Designing an antibody against a DUF6894 protein

An aspartate on a helix, next to a stretch of hydrophobic side chains, marks this site on the DUF6894 domain-containing protein from Alphaproteobacteria. The binder is an antibody Fv. Every structure and outcome here comes from computation, with nothing measured.

Target, possibly one domain of the full protein: MPRFFFDIDDGLRFTFDDDGQALPDRAAARNMAISVLPPLARDVLPDGDRHAVSVVIRNEEGEAIFRAVLELVAEWLD

Starting design: VH: QVQLVQSGAEVKKPGASVKVSCKAFGYTLDFNIVHWVRQAPGQGLEWVGWILFVLGVKNYAQKFQGRVTMTRDTSISTAYMELSRLRSDDTAVYYCARADLDPLLRIIWGQGTMVTVSS VL: DIQMTQSPSSVSASVGDRVTIACRASESISYRLNWYQQRPGKAPQLLIYAVSNLESGVPSRFSGSGSGTDFTLTINSLQPEDFATYYCQQGGWYRLTFGGGTKLEIK

Backbone model:
Amino acid sequence: MPRFFFDIDDGLRFTFDDDGQALPDRAAARNMAISVLPPLARDVLPDGDRHAVSVVIRNEEGEAIFRAVLELVAEWLD
Amino acid sequence: QVQLVQSGAEVKKPGASVKVSCKAFGYTLDFNIVHWVRQAPGQGLEWVGWILFVLGVKNYAQKFQGRVTMTRDTSISTAYMELSRLRSDDTAVYYCARADLDPLLRIIWGQGTMVTVSS
Amino acid sequence: DIQMTQSPSSVSASVGDRVTIACRASESISYRLNWYQQRPGKAPQLLIYAVSNLESGVPSRFSGSGSGTDFTLTINSLQPEDFATYYCQQGGWYRLTFGGGTKLEIK
């Protein structure tokens, strides 16, 4: 099975995945990356009006092949 | 109901390595962060690092970079912390602690593993 | 990183006394401030979460308050079982930061 690497940026800290994980294909890797974003965003987003959390998938060659981002932008309109 | 059960006490010589296990019962660790925290005799609590169980992504305190390795085995709901090149000041109780990625502020602690480093 | 300064480092008190323990953050933090009770030879046990919420089974004589950088744990009418070490803790998913602890001793 190919190996995929998941780098996480929560707007406060960047986490580089140097171990990776073997998964059947890139669709499985995509689904795992997306599944992490809602719980992670819930932990960090209430702290401000603008915050983003992201996951980037790298392949075995070190190339970024997928990015997913959840972003909160809030503002008063008066 | 979740319990974290850690491996038993260890006695090591300086320069050796120790690997502590932390097994979860009653719940999967999938979206949990497993923290490792230590406490030397008579001292406060010191954060060592964390591992995001589902992805195996990890982050270590700078003090432990190059000496600590955190891993997990998803098939048995177990997290591991290995500390190498042990020194006498690594003598401590090592705790695993579970935190969800959810905004639950509750943290569940293992019972602790005493690691003694002596000549 | 956020530093948590806890005071006093120790306090001697009698059963029935009121004790207040302070915890100060090096910069403003949100509601992610917890208090733990640790008895000798035991793991820390959650006492109060999110500044002021009592964990299930914790007696009402315990209370927490504060905001921004300054937080307090108050124990009204101390009982024999309350003599322990208390820690404040900030953080959640990516780092845990602890106060230095307050040892509460029987006078």

Numbering is sequential along each chain. H: and L: mark the antibody's heavy and light chains, while target residues, such as that aspartate, D43, have no prefix.

1. H:V57 in CDR-H2 rests against I8, T15 and D17. Should we expect V to I at position H:57 to leave binding intact, or change it? Change it, for the worse, by the prediction. Isoleucine meets F6 and I8 but leaves T15 and D17, and L:R32 loses its salt bridge to D43. The extra bulk may shift a snug fit. Valine stays.

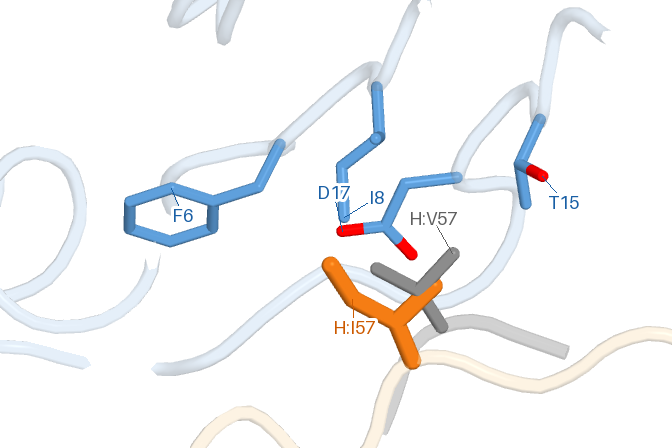
V to I at position H:57, with the old side chain gray, the new one orange, and target F6, I8, T15 and D17 blue. In every panel, a dashed line is a polar contact in that particular model; a bond that most other predictions lack is treated as absent in the text.

2. L:R32 in CDR-L1 forms salt bridges with D43 and D47 and hydrogen-bonds to the D43 backbone. How is predicted binding affected by R to V at position L:32? It isn't, really. Valine only grazes D43, so those bonds may repay little more than the cost of stripping water from the charges. The running best keeps arginine.

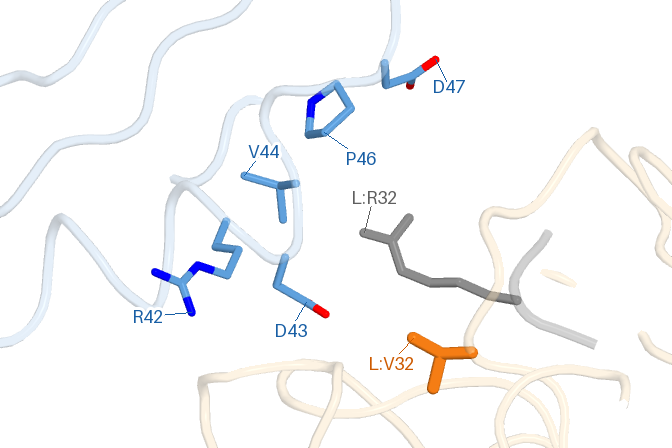
R to V at position L:32, with target D43, V44 and D47.

3. H:K58 in CDR-H2 forms a salt bridge with D19. What happens to binding with K to Y at position H:58? It is predicted to fall sharply. The variant cannot be placed reliably on the target, so its contacts are unknown. Losing the positive partner for D19 is a plausible cause, and lysine stays.

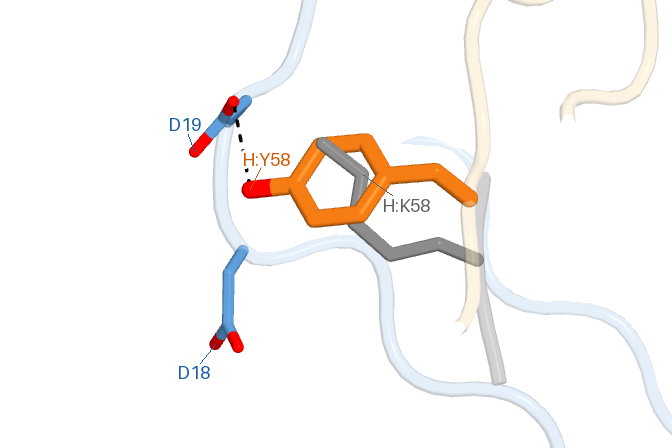
K to Y at position H:58, with target D18 and D19.

4. H:N59 in CDR-H2 hydrogen-bonds to R13. Is N to E at position H:59 predicted to strengthen or weaken binding? Neither; it stays about the same. Glutamate makes a salt bridge with R13, and L:Y94 gains a hydrogen bond to D10. Competition from water may limit their worth. The swap is not kept.

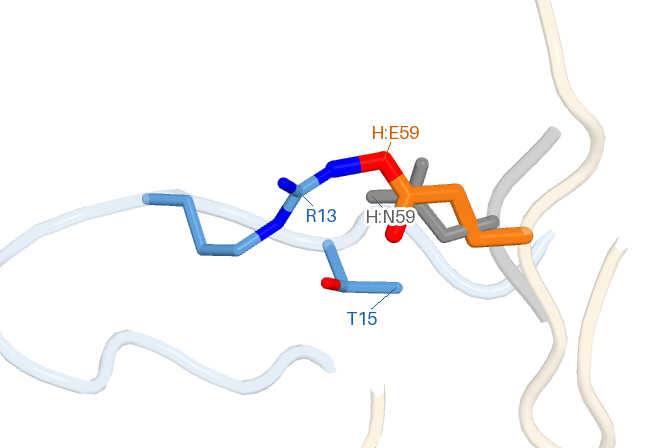
N to E at position H:59, with target R13 and T15.

5. H:V57 still lies against I8, T15 and D17. Should we expect V to K at position H:57 to change binding? Yes, and the predicted change is much for the worse. No dependable bound arrangement emerges. Together with the isoleucine result, this suggests that the spot suits a compact nonpolar side chain, despite the nearby acid. Valine remains.

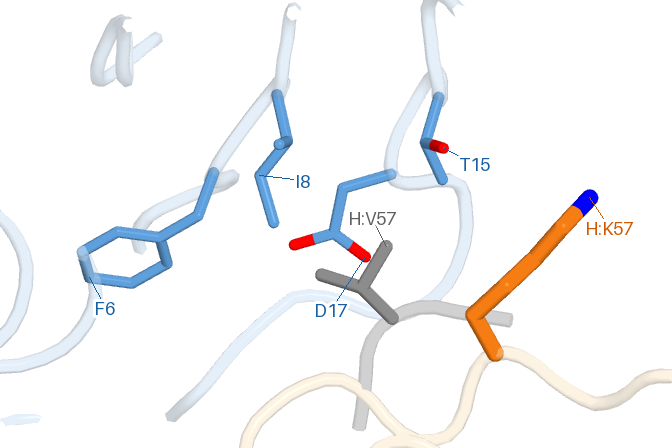
V to K at position H:57, with target F6, I8, T15 and D17.

6. In CDR-H2, H:L55 nestles against F6, M32 and V36, and H:N59 bonds to R13. H:P103 in CDR-H3 touches R42, and L:Y94 in CDR-L3 touches R13. How is predicted binding affected by combining L to W at position H:55, N to F at H:59, P to E at H:103 and Y to E at L:94? Very negatively. The model finds no trustworthy placement. Tryptophan might overfill the hydrophobic patch, but no single swap can be blamed. All are dropped.

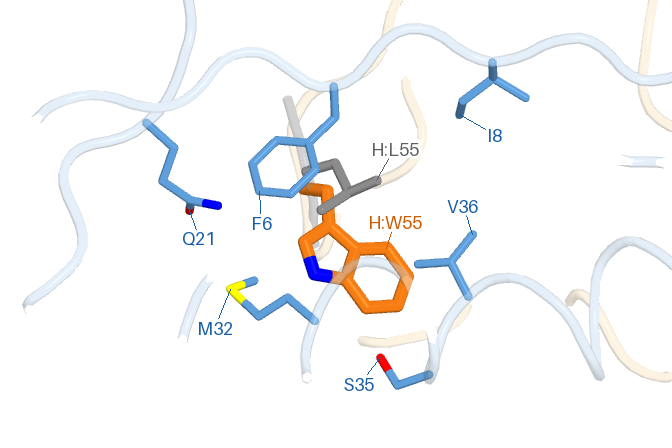
L to W at position H:55, laid onto the earlier design's pose, with target F6, M32 and V36.

7. L:G92 in CDR-L3 has no lasting contact with the target. What happens to binding with G to S at position L:92? It is predicted to go up. Serine merely brushes D43, which hardly explains the gain. This variant becomes the running best.

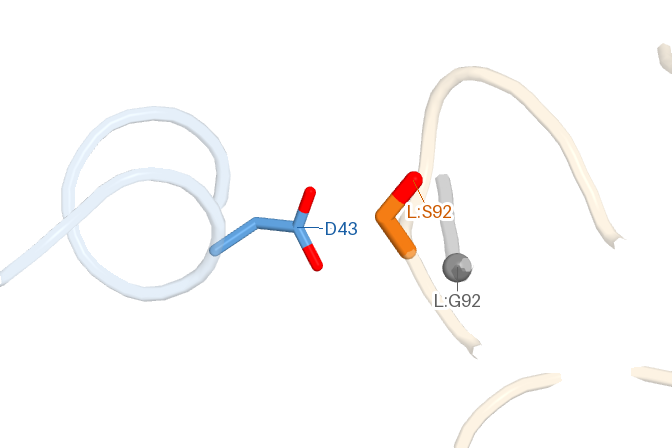
G to S at position L:92, with target D43.

8. H:V54 in CDR-H2 touches M32 and makes a backbone hydrogen bond to Q21. L:R32 now lies against D43 and V44, bonding to the backbone of target D43 and L45. H:D102 in CDR-H3 and L:V51 in CDR-L2 lack stable contacts. Is a variant with V to I at position H:54, D to E at H:102, R to K at L:32 and V to I at L:51 predicted to strengthen or weaken binding? To strengthen it. L:K32 forms salt bridges with D43 and D47, H:I54 keeps Q21 but leaves M32, H:E102 grazes R42, and L:I51 stays clear. L:W93 loses a backbone hydrogen bond to D43. Lysine may suit the acidic pair, though its share of the gain is unknown. All four swaps carry forward.

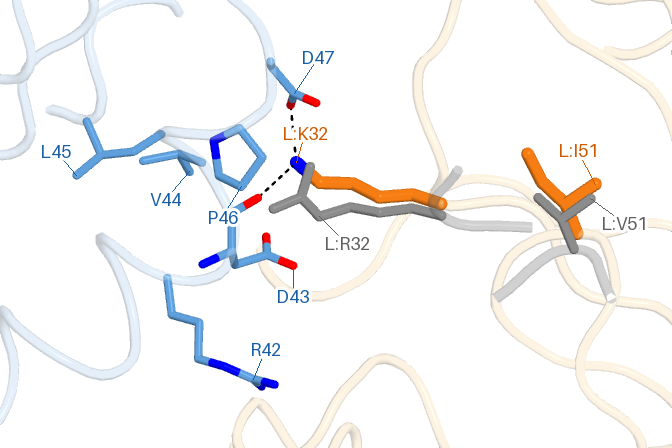
R to K at position L:32 and V to I at position L:51, with target D43, V44, L45 and D47.

9. In the running best, L:S92 hydrogen-bonds to D43. Should we expect the reversal, S to G at position L:92, to leave binding intact? Yes, predicted binding is about the same. Glycine gives up that bond and H:I54 loses its bond to Q21, while L:W93 regains its backbone bond to D43. These changes may offset each other, so serine's value seems to depend on its surroundings. Serine is retained.

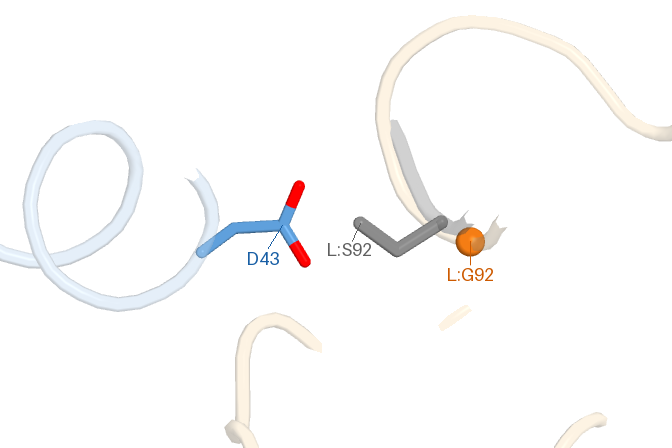
S to G at position L:92, with target D43.

10. L:Y94 in CDR-L3 leans on R13. How is predicted binding affected by Y to K at position L:94? Negatively, by a wide margin. Lysine only skims target L12. An aromatic ring can lie favorably against arginine, whereas another positive charge is probably repelled. Tyrosine stays.

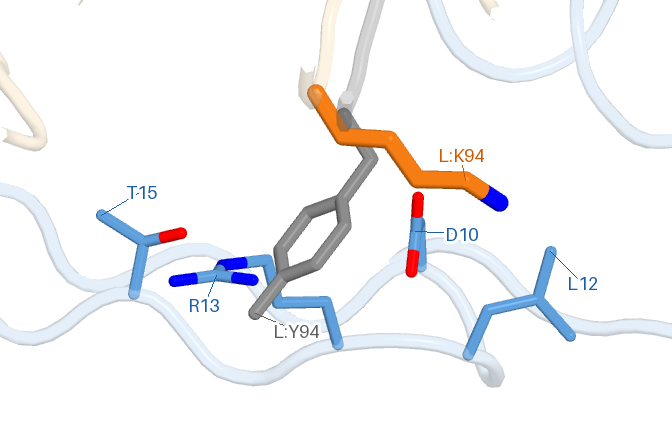
Y to K at position L:94, with target D10, L12, R13 and T15.

11. H:P103 in CDR-H3 now makes only glancing contact with R42. What happens to binding with P to N at position H:103? It is expected to rise. Asparagine has no persistent contact of its own, but H:L101 gains packing against V36, and H:L104 against D43. Removing proline's backbone constraint may let these leucines settle onto the helix. This becomes the running best.

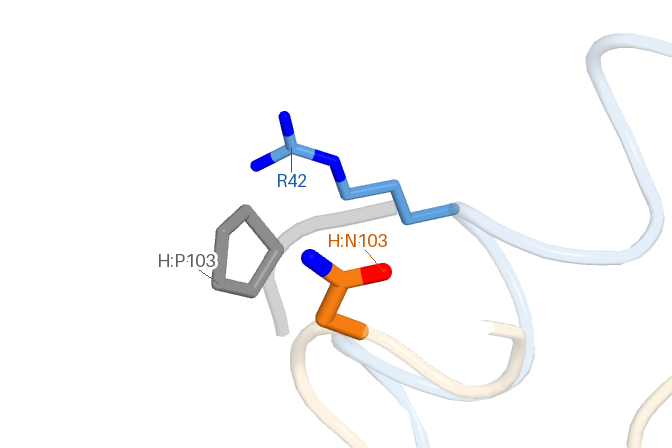
P to N at position H:103, with target R42.

12. L:R95 in CDR-L3 currently has no consistent target partner. Is R to L at position L:95 predicted to strengthen or weaken binding? Neither; it holds about level. Leucine just reaches R13, and the position seems to contribute little with either side chain. Arginine remains.

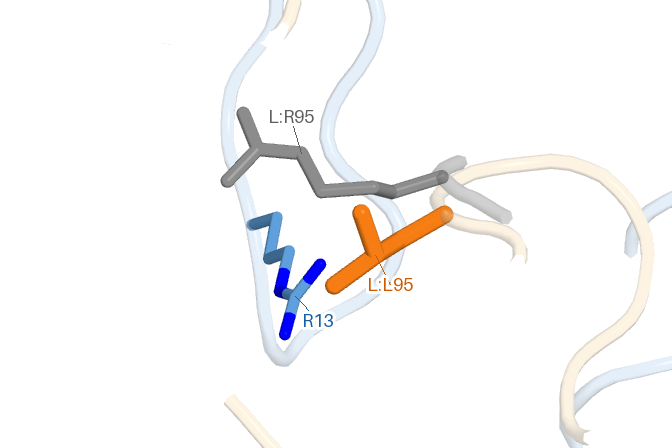
R to L at position L:95, with target R13.

13. H:I107 in CDR-H3 makes no regular contact with the target. Should we expect I to Y at position H:107 to leave binding intact, or change it? Change it, with a predicted loss. Tyrosine also stays off the target, yet H:L101 loses its packing against V36 and P39. New contacts from H:L101 and H:L104 to R42, and from L:W93 to D43, apparently fail to compensate. The larger ring may reshape the loop, and the swap is discarded.

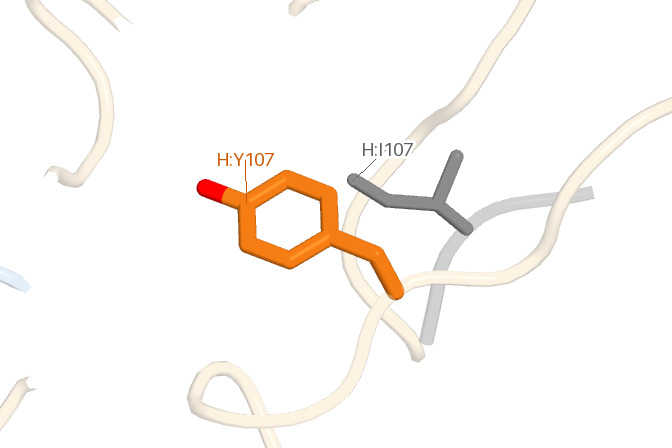
I to Y at position H:107, with no target residue near enough to draw.

14. L:K32 pairs with D43 and D47, bonds to the D43 backbone and sits near the positive R50. How is predicted binding affected by K to D at position L:32? Very negatively. The modelled complex is too uncertain to read. Since neutral valine is tolerated here in the starting design, repulsion from D43 and D47 is a likelier cause than lost salt bridges alone. Lysine stays.

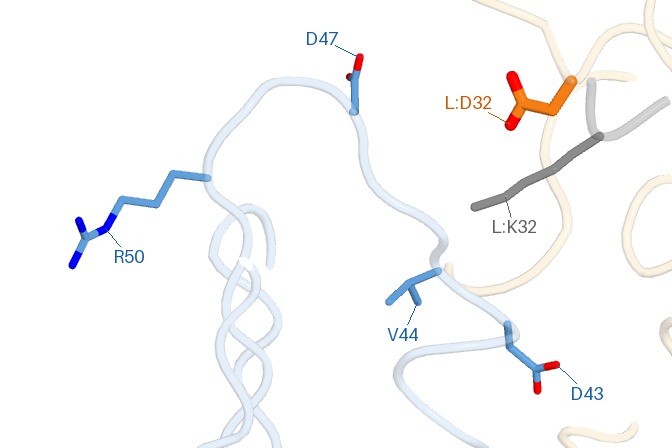
K to D at position L:32, with target D43, V44, D47 and R50.

15. H:I54 in CDR-H2 makes a backbone hydrogen bond to Q21. What happens to binding with I to L at position H:54? It is predicted to stay put. Leucine gives up that bond and packs against M32, apparently an even trade. The running best keeps isoleucine.

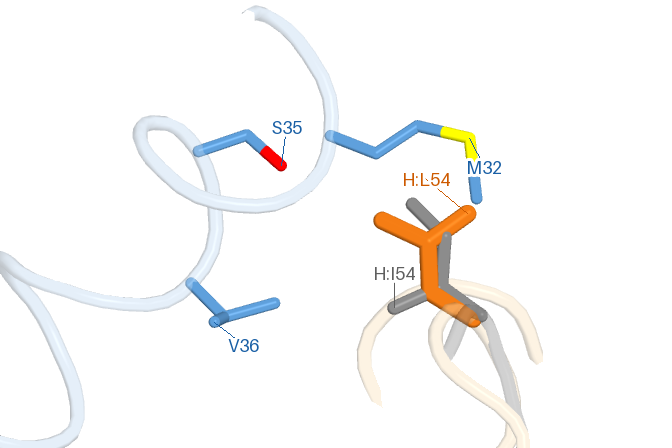
I to L at position H:54, with target M32, S35 and V36.

The best design overall is variant 11, which differs from the start by carrying H:I54, H:E102, H:N103, L:K32, L:I51 and L:S92. It fares far better than the starting design in the predictions, though confidence in its interface is only moderate.

Final design: VH: QVQLVQSGAEVKKPGASVKVSCKAFGYTLDFNIVHWVRQAPGQGLEWVGWILFILGVKNYAQKFQGRVTMTRDTSISTAYMELSRLRSDDTAVYYCARADLENLLRIIWGQGTMVTVSS VL: DIQMTQSPSSVSASVGDRVTIACRASESISYKLNWYQQRPGKAPQLLIYAISNLESGVPSRFSGSGSGTDFTLTINSLQPEDFATYYCQQGSWYRLTFGGGTKLEIK

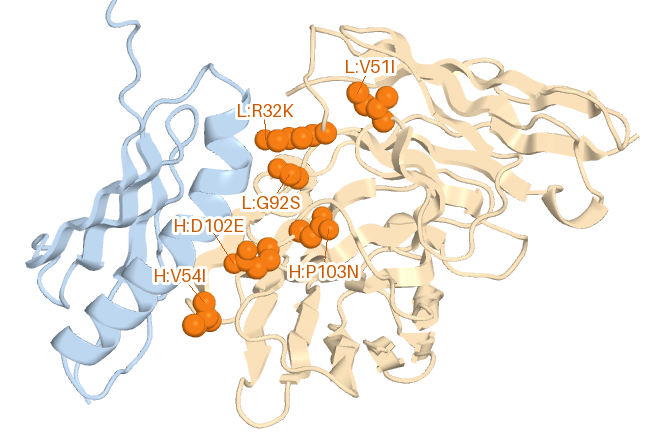
The whole final complex, with the target pale blue, the binder pale orange and side chains that differ from the start as orange spheres.

The predictions favor a binder that covers this target's hydrophobic surface with well-fitted side chains: H:L55 against F6, M32 and V36, a compact H:V57 beside F6, H:L101 on V36 and P39, and L:W93 on I8 and target L40. Support for the two leucines and the tryptophan comes from modelled contacts, as none is swapped alone. In CDR-H3, asparagine is favored over proline at H:103, probably through its effect on neighboring residues.

Around that surface, the predictions favor lysine at H:58 for D19, tyrosine at L:94 for R13, and a positive or neutral side chain at L:32, facing D43 and D47. Serine at L:92 can bond to D43, though its benefit varies with context. They argue against larger or positive residues at H:57, tyrosine at H:58 or H:107, and like charges across the interface at L:32 or L:94.